# Reading a minibinder interface through its side chains

The target is a DUF3768 domain-containing protein from Alphaproteobacteria.

Target sequence: MTTTLDLDPVREAALIATQNDAFRRSILGNTTVADAPQGQFVMTRGVAALGPDAQLELTRRVAAFDGFDADSDPQGWHEMGVIEFEDMTVWFKIDLYDVDYQYGSPEPSDPEQTRRVLTLLLPSEY

Starting minibinder: SGETKVEVEVEVEREGKKLWGILKITINGNFMEYVIDPQAPDVYDQIKRLLDEGGIHDDELVDNLVAETHALVAQQ

Here is the predicted structure of the unmutated complex.
């Protein structure tokens, strides 16, 4: 028995991934990207301690990232990636919240009801 | 729809004996948060590089943020 949703899971994942990609690319000052989803870009203390040059380079790599795979991103939402930086591994993850950043998004594929938080973090801080 | 809104502010937070400078940049509702060393001699360069990367090229704004950073550090 197959249950049909208003938005089938494969199409929903592709839409969310497109939105997450647009969000990542907008955080490098590309403020003219129309309809980019709203959200926040932050980092943990461990990533911050690497210094401003590392923060900027990691931000550039997040924006350009295309190395998603099923191990790190099993839903295909483009919501988590692994970045190799110097001799260390840095992760980013995107969490999807409601407009108040209090609970999970009630409709992840609807950008008007969704706010994103992208976090740069070390694997030990997960 | 033609107007870009840019807001930039700095905060200083204490964690134990270390101070963390938090540079908060909002451009048309998108928020970016960077961390700086608020007691470093090169705090001007730190802030300027982060704003330049975000497309914000405004030396007077950088000067004002540096002054605010120093004031916030002094309040700690």
């Amino acid at each position: 028995m197959t249950t049909t949703l208003d938005l089938d899971p494969v199409r929903e994942a592709a839409l969310i991934a497109t939105q997450n990609d647009a969000f990542r690319r907008s955080i490098l000052g590309n403020t003219t990207v129309a309809d980019a989803p709203q959200g926040q870009f932050v980092m943990t203390r461990g990533v911050a301690a690497l210094g401003p040059d590392a923060q900027l380079e990691l931000t550039r790599r997040v924006a350009a990232f295309d190395g998603f795979d099923a191990d790190s991103d099993p839903q295909g939402w483009h919501e988590m990636g692994v970045i190799e930086f110097e001799d260390m591994t840095v992760w980013f993850k995107i969490d999807l919240y409601d407009v108040d950043y209090q609970y999970g998004s009630p409709e992840p594929s609807d950008p008007e009801q969704t706010r994103r938080v992208l976090t740069l973090l070390l694997p030990s801080e997960y | 729809s033609g107007e870009t809104k840019v807001e930039v502010e700095v905060e200083v937070e204490r964690e134990g004996k270390k101070l963390w400078g938090i540079l908060k940049i909002t451009i048309n509702g998108n928020f970016m948060e960077y961390v700086i060393d608020p007691q470093a001699p090169d705090v001007y360069d730190q802030i300027k590089r982060l704003l330049d990367e975000g497309g914000i090229h405004d030396d007077e704004l950088v000067d004002n943020l540096v002054a605010e950073t120093h004031a916030l550090v002094a309040q700690q």

Every structure and binding verdict here comes from computation, not from experiment.

## The first helix and third strand

Problem: What does arginine do in place of Leu50, on the binder's first helix?

Solution: Computed binding goes down, so the starting design remains the incumbent. Leucine rests against the target's Leu56, whereas the arginine design cannot be placed reliably. A charge probably suits this greasy spot poorly.

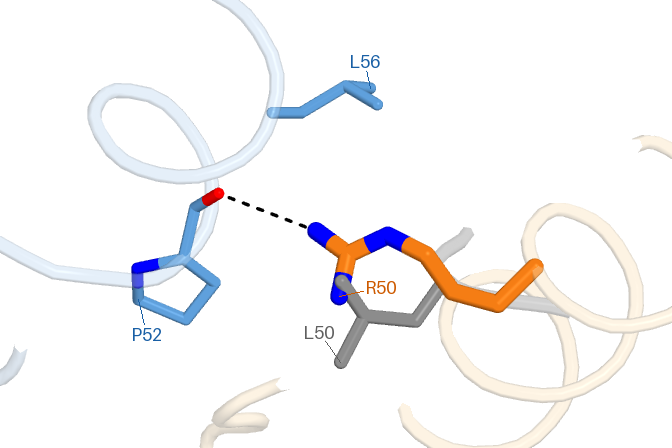
Arginine (orange) in place of Leu50 (gray), with the target's Pro52 and Leu56 in blue. Each close-up shows one of several predicted models, with close polar atoms joined by dashes; the text counts only contacts that most of the models share.

Problem: Can histidine serve in place of Tyr34, on the third strand?

Solution: The design underperforms in silico and is dropped. Tyrosine lies against the target's Phe41 and Met43; with histidine, no dependable complex emerges. The smaller, more polar ring may cover these hydrophobic residues less well.

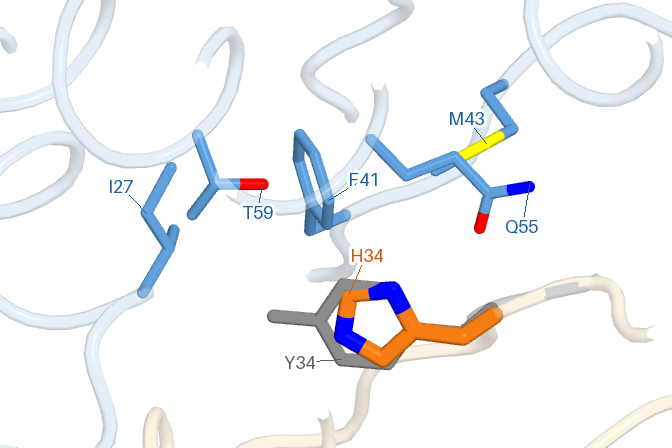
Histidine in place of Tyr34, near the target's Phe41, Met43 and Thr59.

Problem: What about tyrosine in place of Gln46, on the first helix?

Solution: Computed binding is about the same, and Gln46 stays. Tyrosine keeps the contact with the target's Pro52, reaches its Leu56 and hydrogen-bonds to its Gln55. The contacts do not explain why these additions bring no benefit.

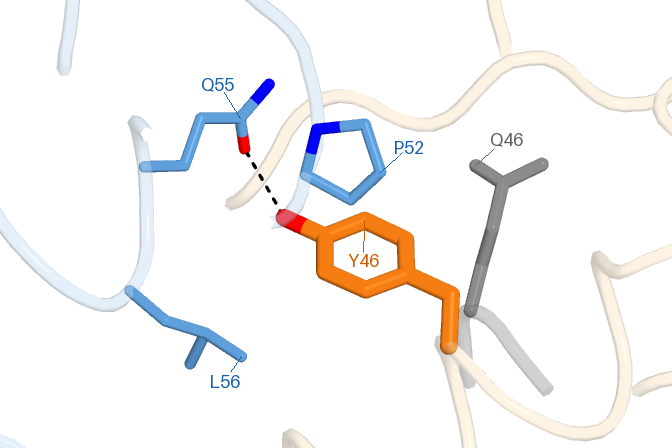
Tyrosine in place of Gln46, with the target's Pro52, Gln55 and Leu56.

Problem: How does the binder fare with leucine in place of its second-strand Ile27, asparagine in place of third-strand Glu33 and lysine in place of helical Glu53?

Solution: The calculation strongly disfavors this design, which is discarded. Its binding arrangement is uncertain. In the incumbent, binder Ile27 has no steady partner, Glu33 pairs its backbone with target Phe41, and Glu53 forms a salt bridge with target Arg60. Lysine could repel that arginine, but the replacements cannot be judged separately.

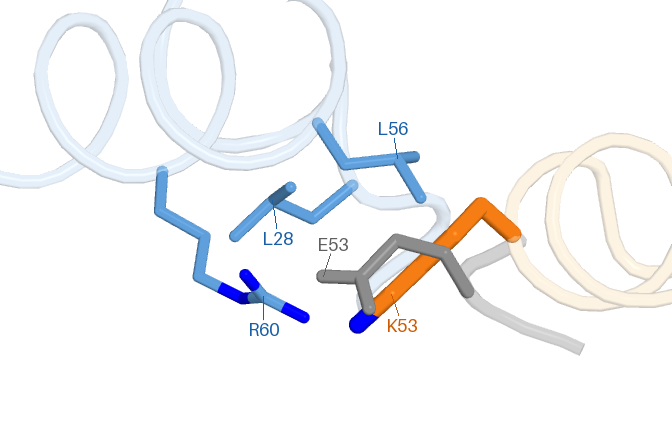
Lysine in place of Glu53, beside the target's Leu28, Leu56 and Arg60.

## The sheet, its loop and the neighboring helix

Problem: Does asparagine in place of Phe31, on the third strand, matter?

Solution: The result is a computed tie, and Phe31 stays. The ring's contact with target Gln40 disappears, but backbone hydrogen bonds to target Gly39 and Phe41 persist. This position seems to work mainly through its backbone.

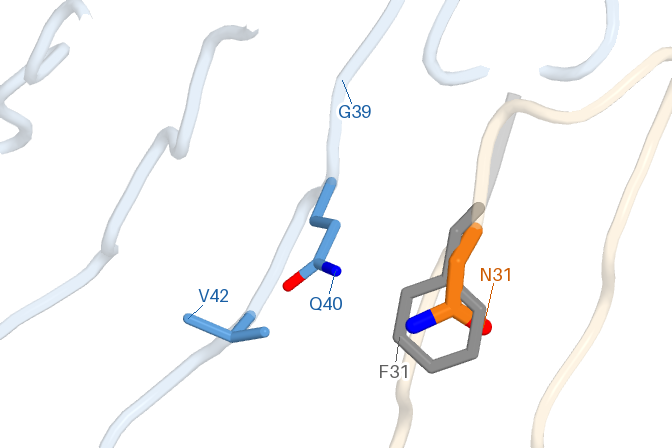
Asparagine in place of Phe31, alongside the target's Gly39, Gln40 and Val42.

Problem: What follows from asparagine in place of Gly29, in a binder loop?

Solution: Computed binding hardly moves, so the incumbent stands. Glycine only grazes the target's Gly39, while asparagine leans on its Gln38, apparently to little effect.

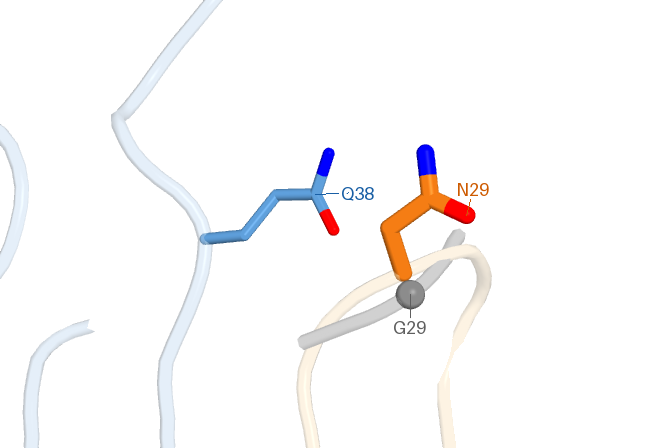
Asparagine in place of binder Gly29, near the target's Gln38.

Problem: How does glutamine in place of Trp20, on the second strand, compare?

Solution: It outperforms in silico and becomes the incumbent. Tryptophan touches the target's Arg45 and Ala48, while glutamine has no lasting partner, and binder Glu13 loses its salt bridge to that arginine. Local contacts thus leave the gain unexplained. Changes elsewhere may compensate: binder Asn30 now meets target Ile27, and binder Arg49 meets target Leu56.

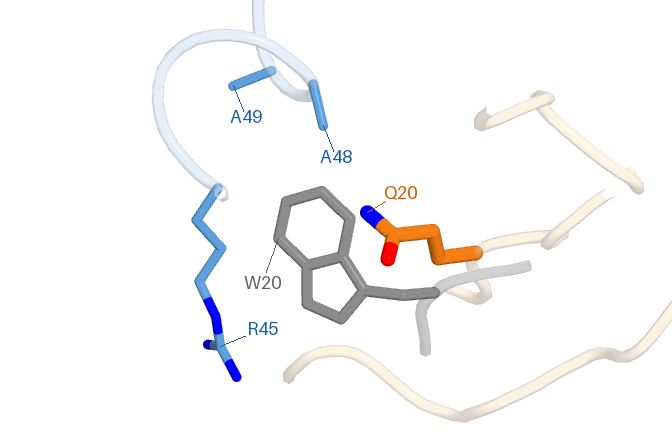
Glutamine in place of Trp20, with the target's Arg45, Ala48 and Ala49.

Problem: Suppose the binder takes tyrosine in place of Gly29, glutamine in place of Glu33 and proline in place of helical Arg49. What happens?

Solution: Computed binding falls steeply, and none is kept. No convincing complex forms. Proline removes the salt bridge to target Asp53 and may distort the helix, though the loop replacement or disturbed strand pairing at target Phe41 could also be responsible.

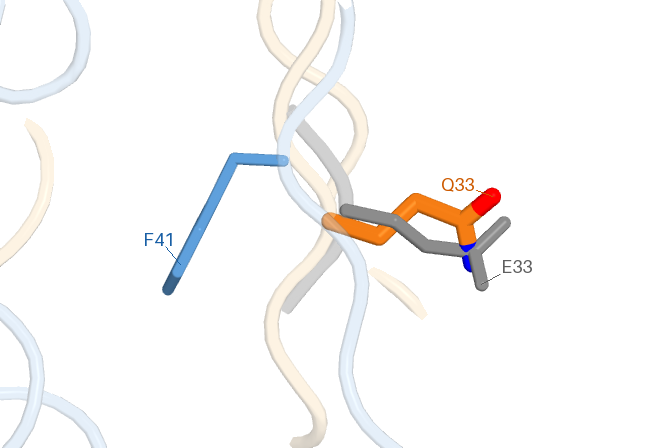
Glutamine in place of Glu33, near the target's Phe41.

Problem: And a binder with tyrosine in place of third-strand Asn30, plus alanine in place of Asp52 and glutamine in place of Glu53 on the helix?

Solution: It underperforms badly in silico, leaving the incumbent unchanged. Its placement is unreliable. Beforehand, binder Asn30 hydrogen-bonds to the backbone of target Gly39, Glu53 pairs with target Arg60, and Asp52 has no regular contact. Losing those polar interactions might matter, but no single cause is isolated.

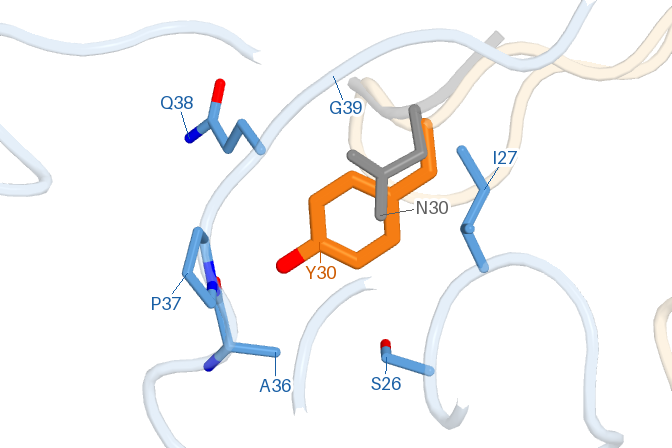
Tyrosine in place of binder Asn30, overlaid on the earlier design's pose near the target's Ile27, Gln38 and Gly39.

Problem: What does tyrosine do in place of Met32, on the third strand?

Solution: It is disfavored by the calculation, so methionine stays. Both touch the target's Ile27 and Phe41, and tyrosine adds hydrogen bonds to the target backbone at Ser26 and Gly29. Perhaps flexible methionine fits better, or burying a hydroxyl costs more than those bonds repay.

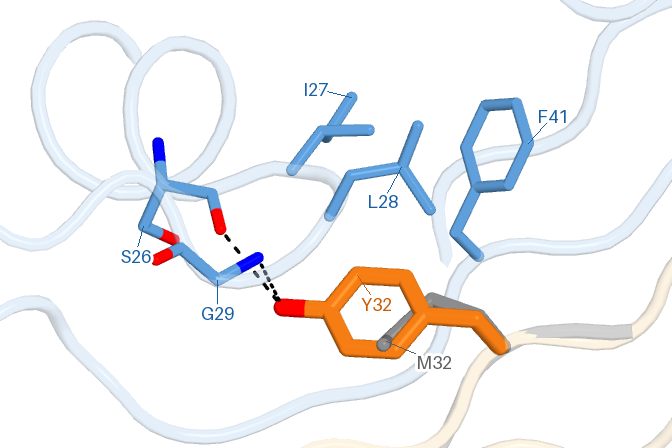
Tyrosine in place of Met32, among the target's Ser26, Ile27, Gly29 and Phe41.

Problem: How does the binder loop respond to threonine in place of Gly29?

Solution: Computed binding drops sharply, and glycine is retained. Glycine scarcely reaches the target, yet with threonine no trustworthy arrangement appears. Since asparagine is tolerated, the loop may need a backbone shape that glycine and asparagine adopt readily and branched threonine resists.

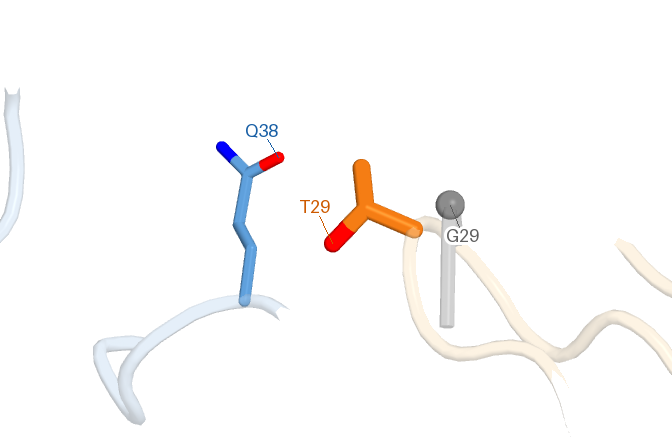
Threonine in place of binder Gly29, near the target's Gln38.

## Around the target's Met43 and Arg45

Problem: What comes of tyrosine in place of Val35, on the third strand?

Solution: Computed binding rises greatly, making this the incumbent. Tyrosine preserves valine's contact with target Ala48 and its backbone hydrogen bond to target Gln55, and also reaches target Met43. Neighboring binder Tyr34 gains contact with the target's Leu28 and Met43. The larger ring plausibly covers hydrophobic surface that valine leaves open.

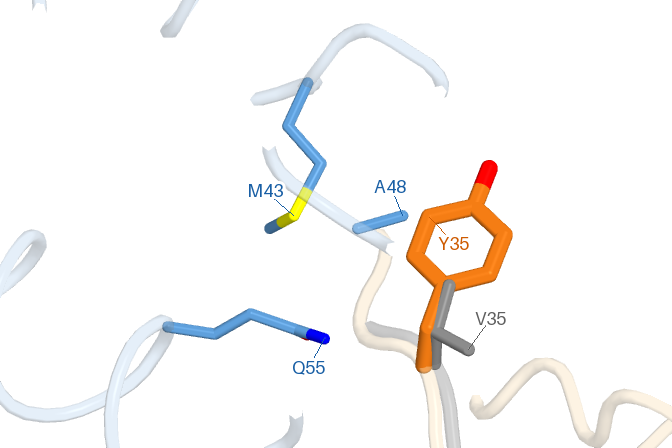
Tyrosine in place of Val35, with the target's Met43, Ala48 and Gln55.

Problem: With Tyr35 present, what about tryptophan in place of Gln20, restoring the starting residue?

Solution: The calculation favors it, and it is carried forward. Glutamine merely brushes target Ala48, whereas tryptophan spreads over the target's Arg45, Ala48 and Ala49. That arginine also meets binder Tyr35 and regains its salt bridge with binder Glu13. Only Tyr35 distinguishes this comparison from the earlier, opposite one, which suggests that the rings cooperate around the arginine.

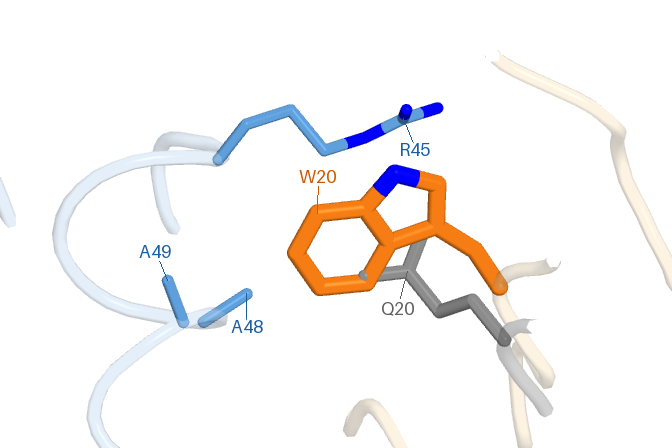
Tryptophan in place of Gln20, with the target's Arg45, Ala48 and Ala49.

Problem: Can arginine serve in place of the binder's Tyr34?

Solution: This design underperforms in silico and is set aside. Tyrosine nestles among the target's Leu28, Phe41, Met43 and Gln55 and hydrogen-bonds to its Thr59. Arginine trades all that for a hydrogen bond to the backbone of target Ile27. Like the histidine result, this points to a preference for a large, mostly nonpolar ring.

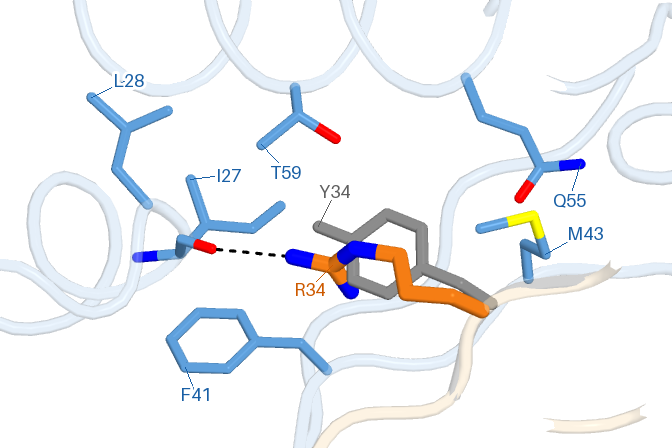
Arginine in place of Tyr34, among the target's Ile27, Phe41, Met43 and Thr59.

## The helix face and the charged flanks

Problem: What happens with glutamine in place of second-strand Ile22, tyrosine in place of Arg49 and tryptophan in place of Glu53?

Solution: The design is heavily disfavored by the calculation, and the incumbent holds. Position 22 only skims target Arg45 either way. The new rings lie against target Leu56, and tyrosine hydrogen-bonds to target Asp53, but the salt bridges to the target's Asp53 and Arg60 vanish. That loss may hurt, or glutamine may unsettle the binder's fold; this design cannot separate the possibilities.

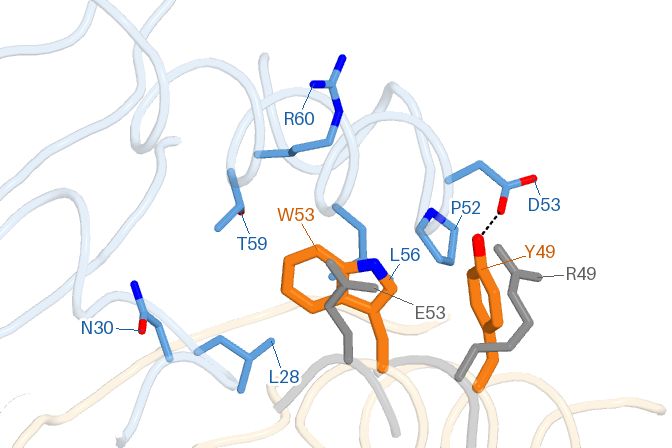
Tryptophan in place of Glu53 and tyrosine in place of Arg49, near the target's Leu28, Asp53, Leu56 and Arg60.

Problem: What happens with valine in place of Phe31, phenylalanine in place of Glu53 and tyrosine in place of helical Gly54?

Solution: Computed binding goes up, and all three enter the incumbent. Valine preserves the strand pairing and the contact with target Gln40. Phenylalanine gives up the salt bridge but lies across the target's Leu28, Leu56, Thr59 and Arg60. Where glycine hardly reaches, tyrosine covers the target's Leu28 and Gly29 and hydrogen-bonds to the backbone of its Ile27. Broader packing may explain the gain, though the credit belongs to the set.

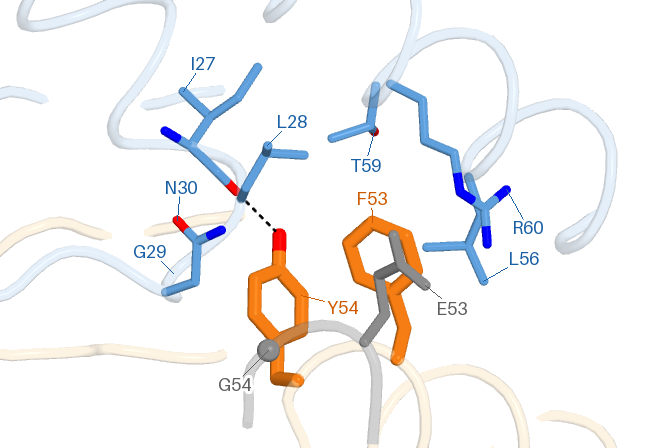
Phenylalanine in place of Glu53 and tyrosine in place of Gly54, with the target's Ile27, Leu28, Leu56 and Arg60.

Problem: Does asparagine in place of Glu15, on the first strand, matter?

Solution: The designs are about level in silico, so Glu15 stays. Its salt bridge with target Arg45 becomes a simple contact, and binder Tyr35 loses touch with that arginine. Binder Glu13 still pairs with it, which may make the lost bridge dispensable.

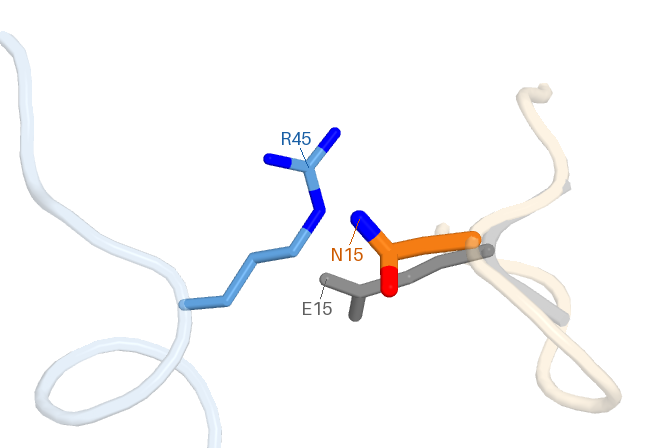
Asparagine in place of Glu15, beside the target's Arg45.

## The whole interface

The best design far outperforms the start in silico. It has valine in place of Phe31, tyrosine in place of Val35, phenylalanine in place of Glu53 and tyrosine in place of Gly54.

Final sequence: SGETKVEVEVEVEREGKKLWGILKITINGNVMEYYIDPQAPDVYDQIKRLLDFYGIHDDELVDNLVAETHALVAQQ

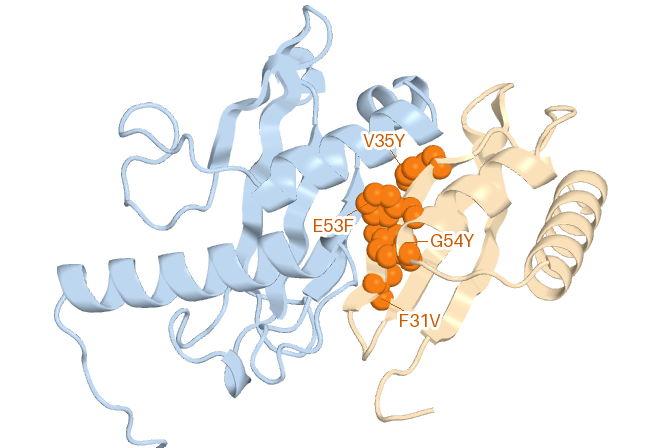
The final complex, with the target pale blue, the binder pale orange and side chains that differ from the start as orange spheres.

What does this target want? The predictions favor a binder strand whose backbone, at positions 31 and 33, pairs with the target's Gly39 and Phe41. The side chain at 31 can vary, but its neighbors appear choosier: flexible methionine at 32 and tyrosine at 34 and 35 cover the target's hydrophobic surface around Phe41 and Met43. Binder Tyr35 gives the largest computed gain of any lone replacement, and Trp20 beats glutamine only in its company.

On the binder's helix, the predictions favor leucine at 50 against target Leu56, and Phe53 with Tyr54 over target Leu28, a pair tested only alongside Val31. Keeping binder Arg49 opposite target Asp53 looks prudent, although it is never replaced alone.

The calculation argues against arginine at binder positions 34 and 50, histidine at 34, tyrosine at 32 and threonine at 29. Added hydrogen bonds do not by themselves raise computed binding, so judge each side chain by its fit with both the target and its own neighbors.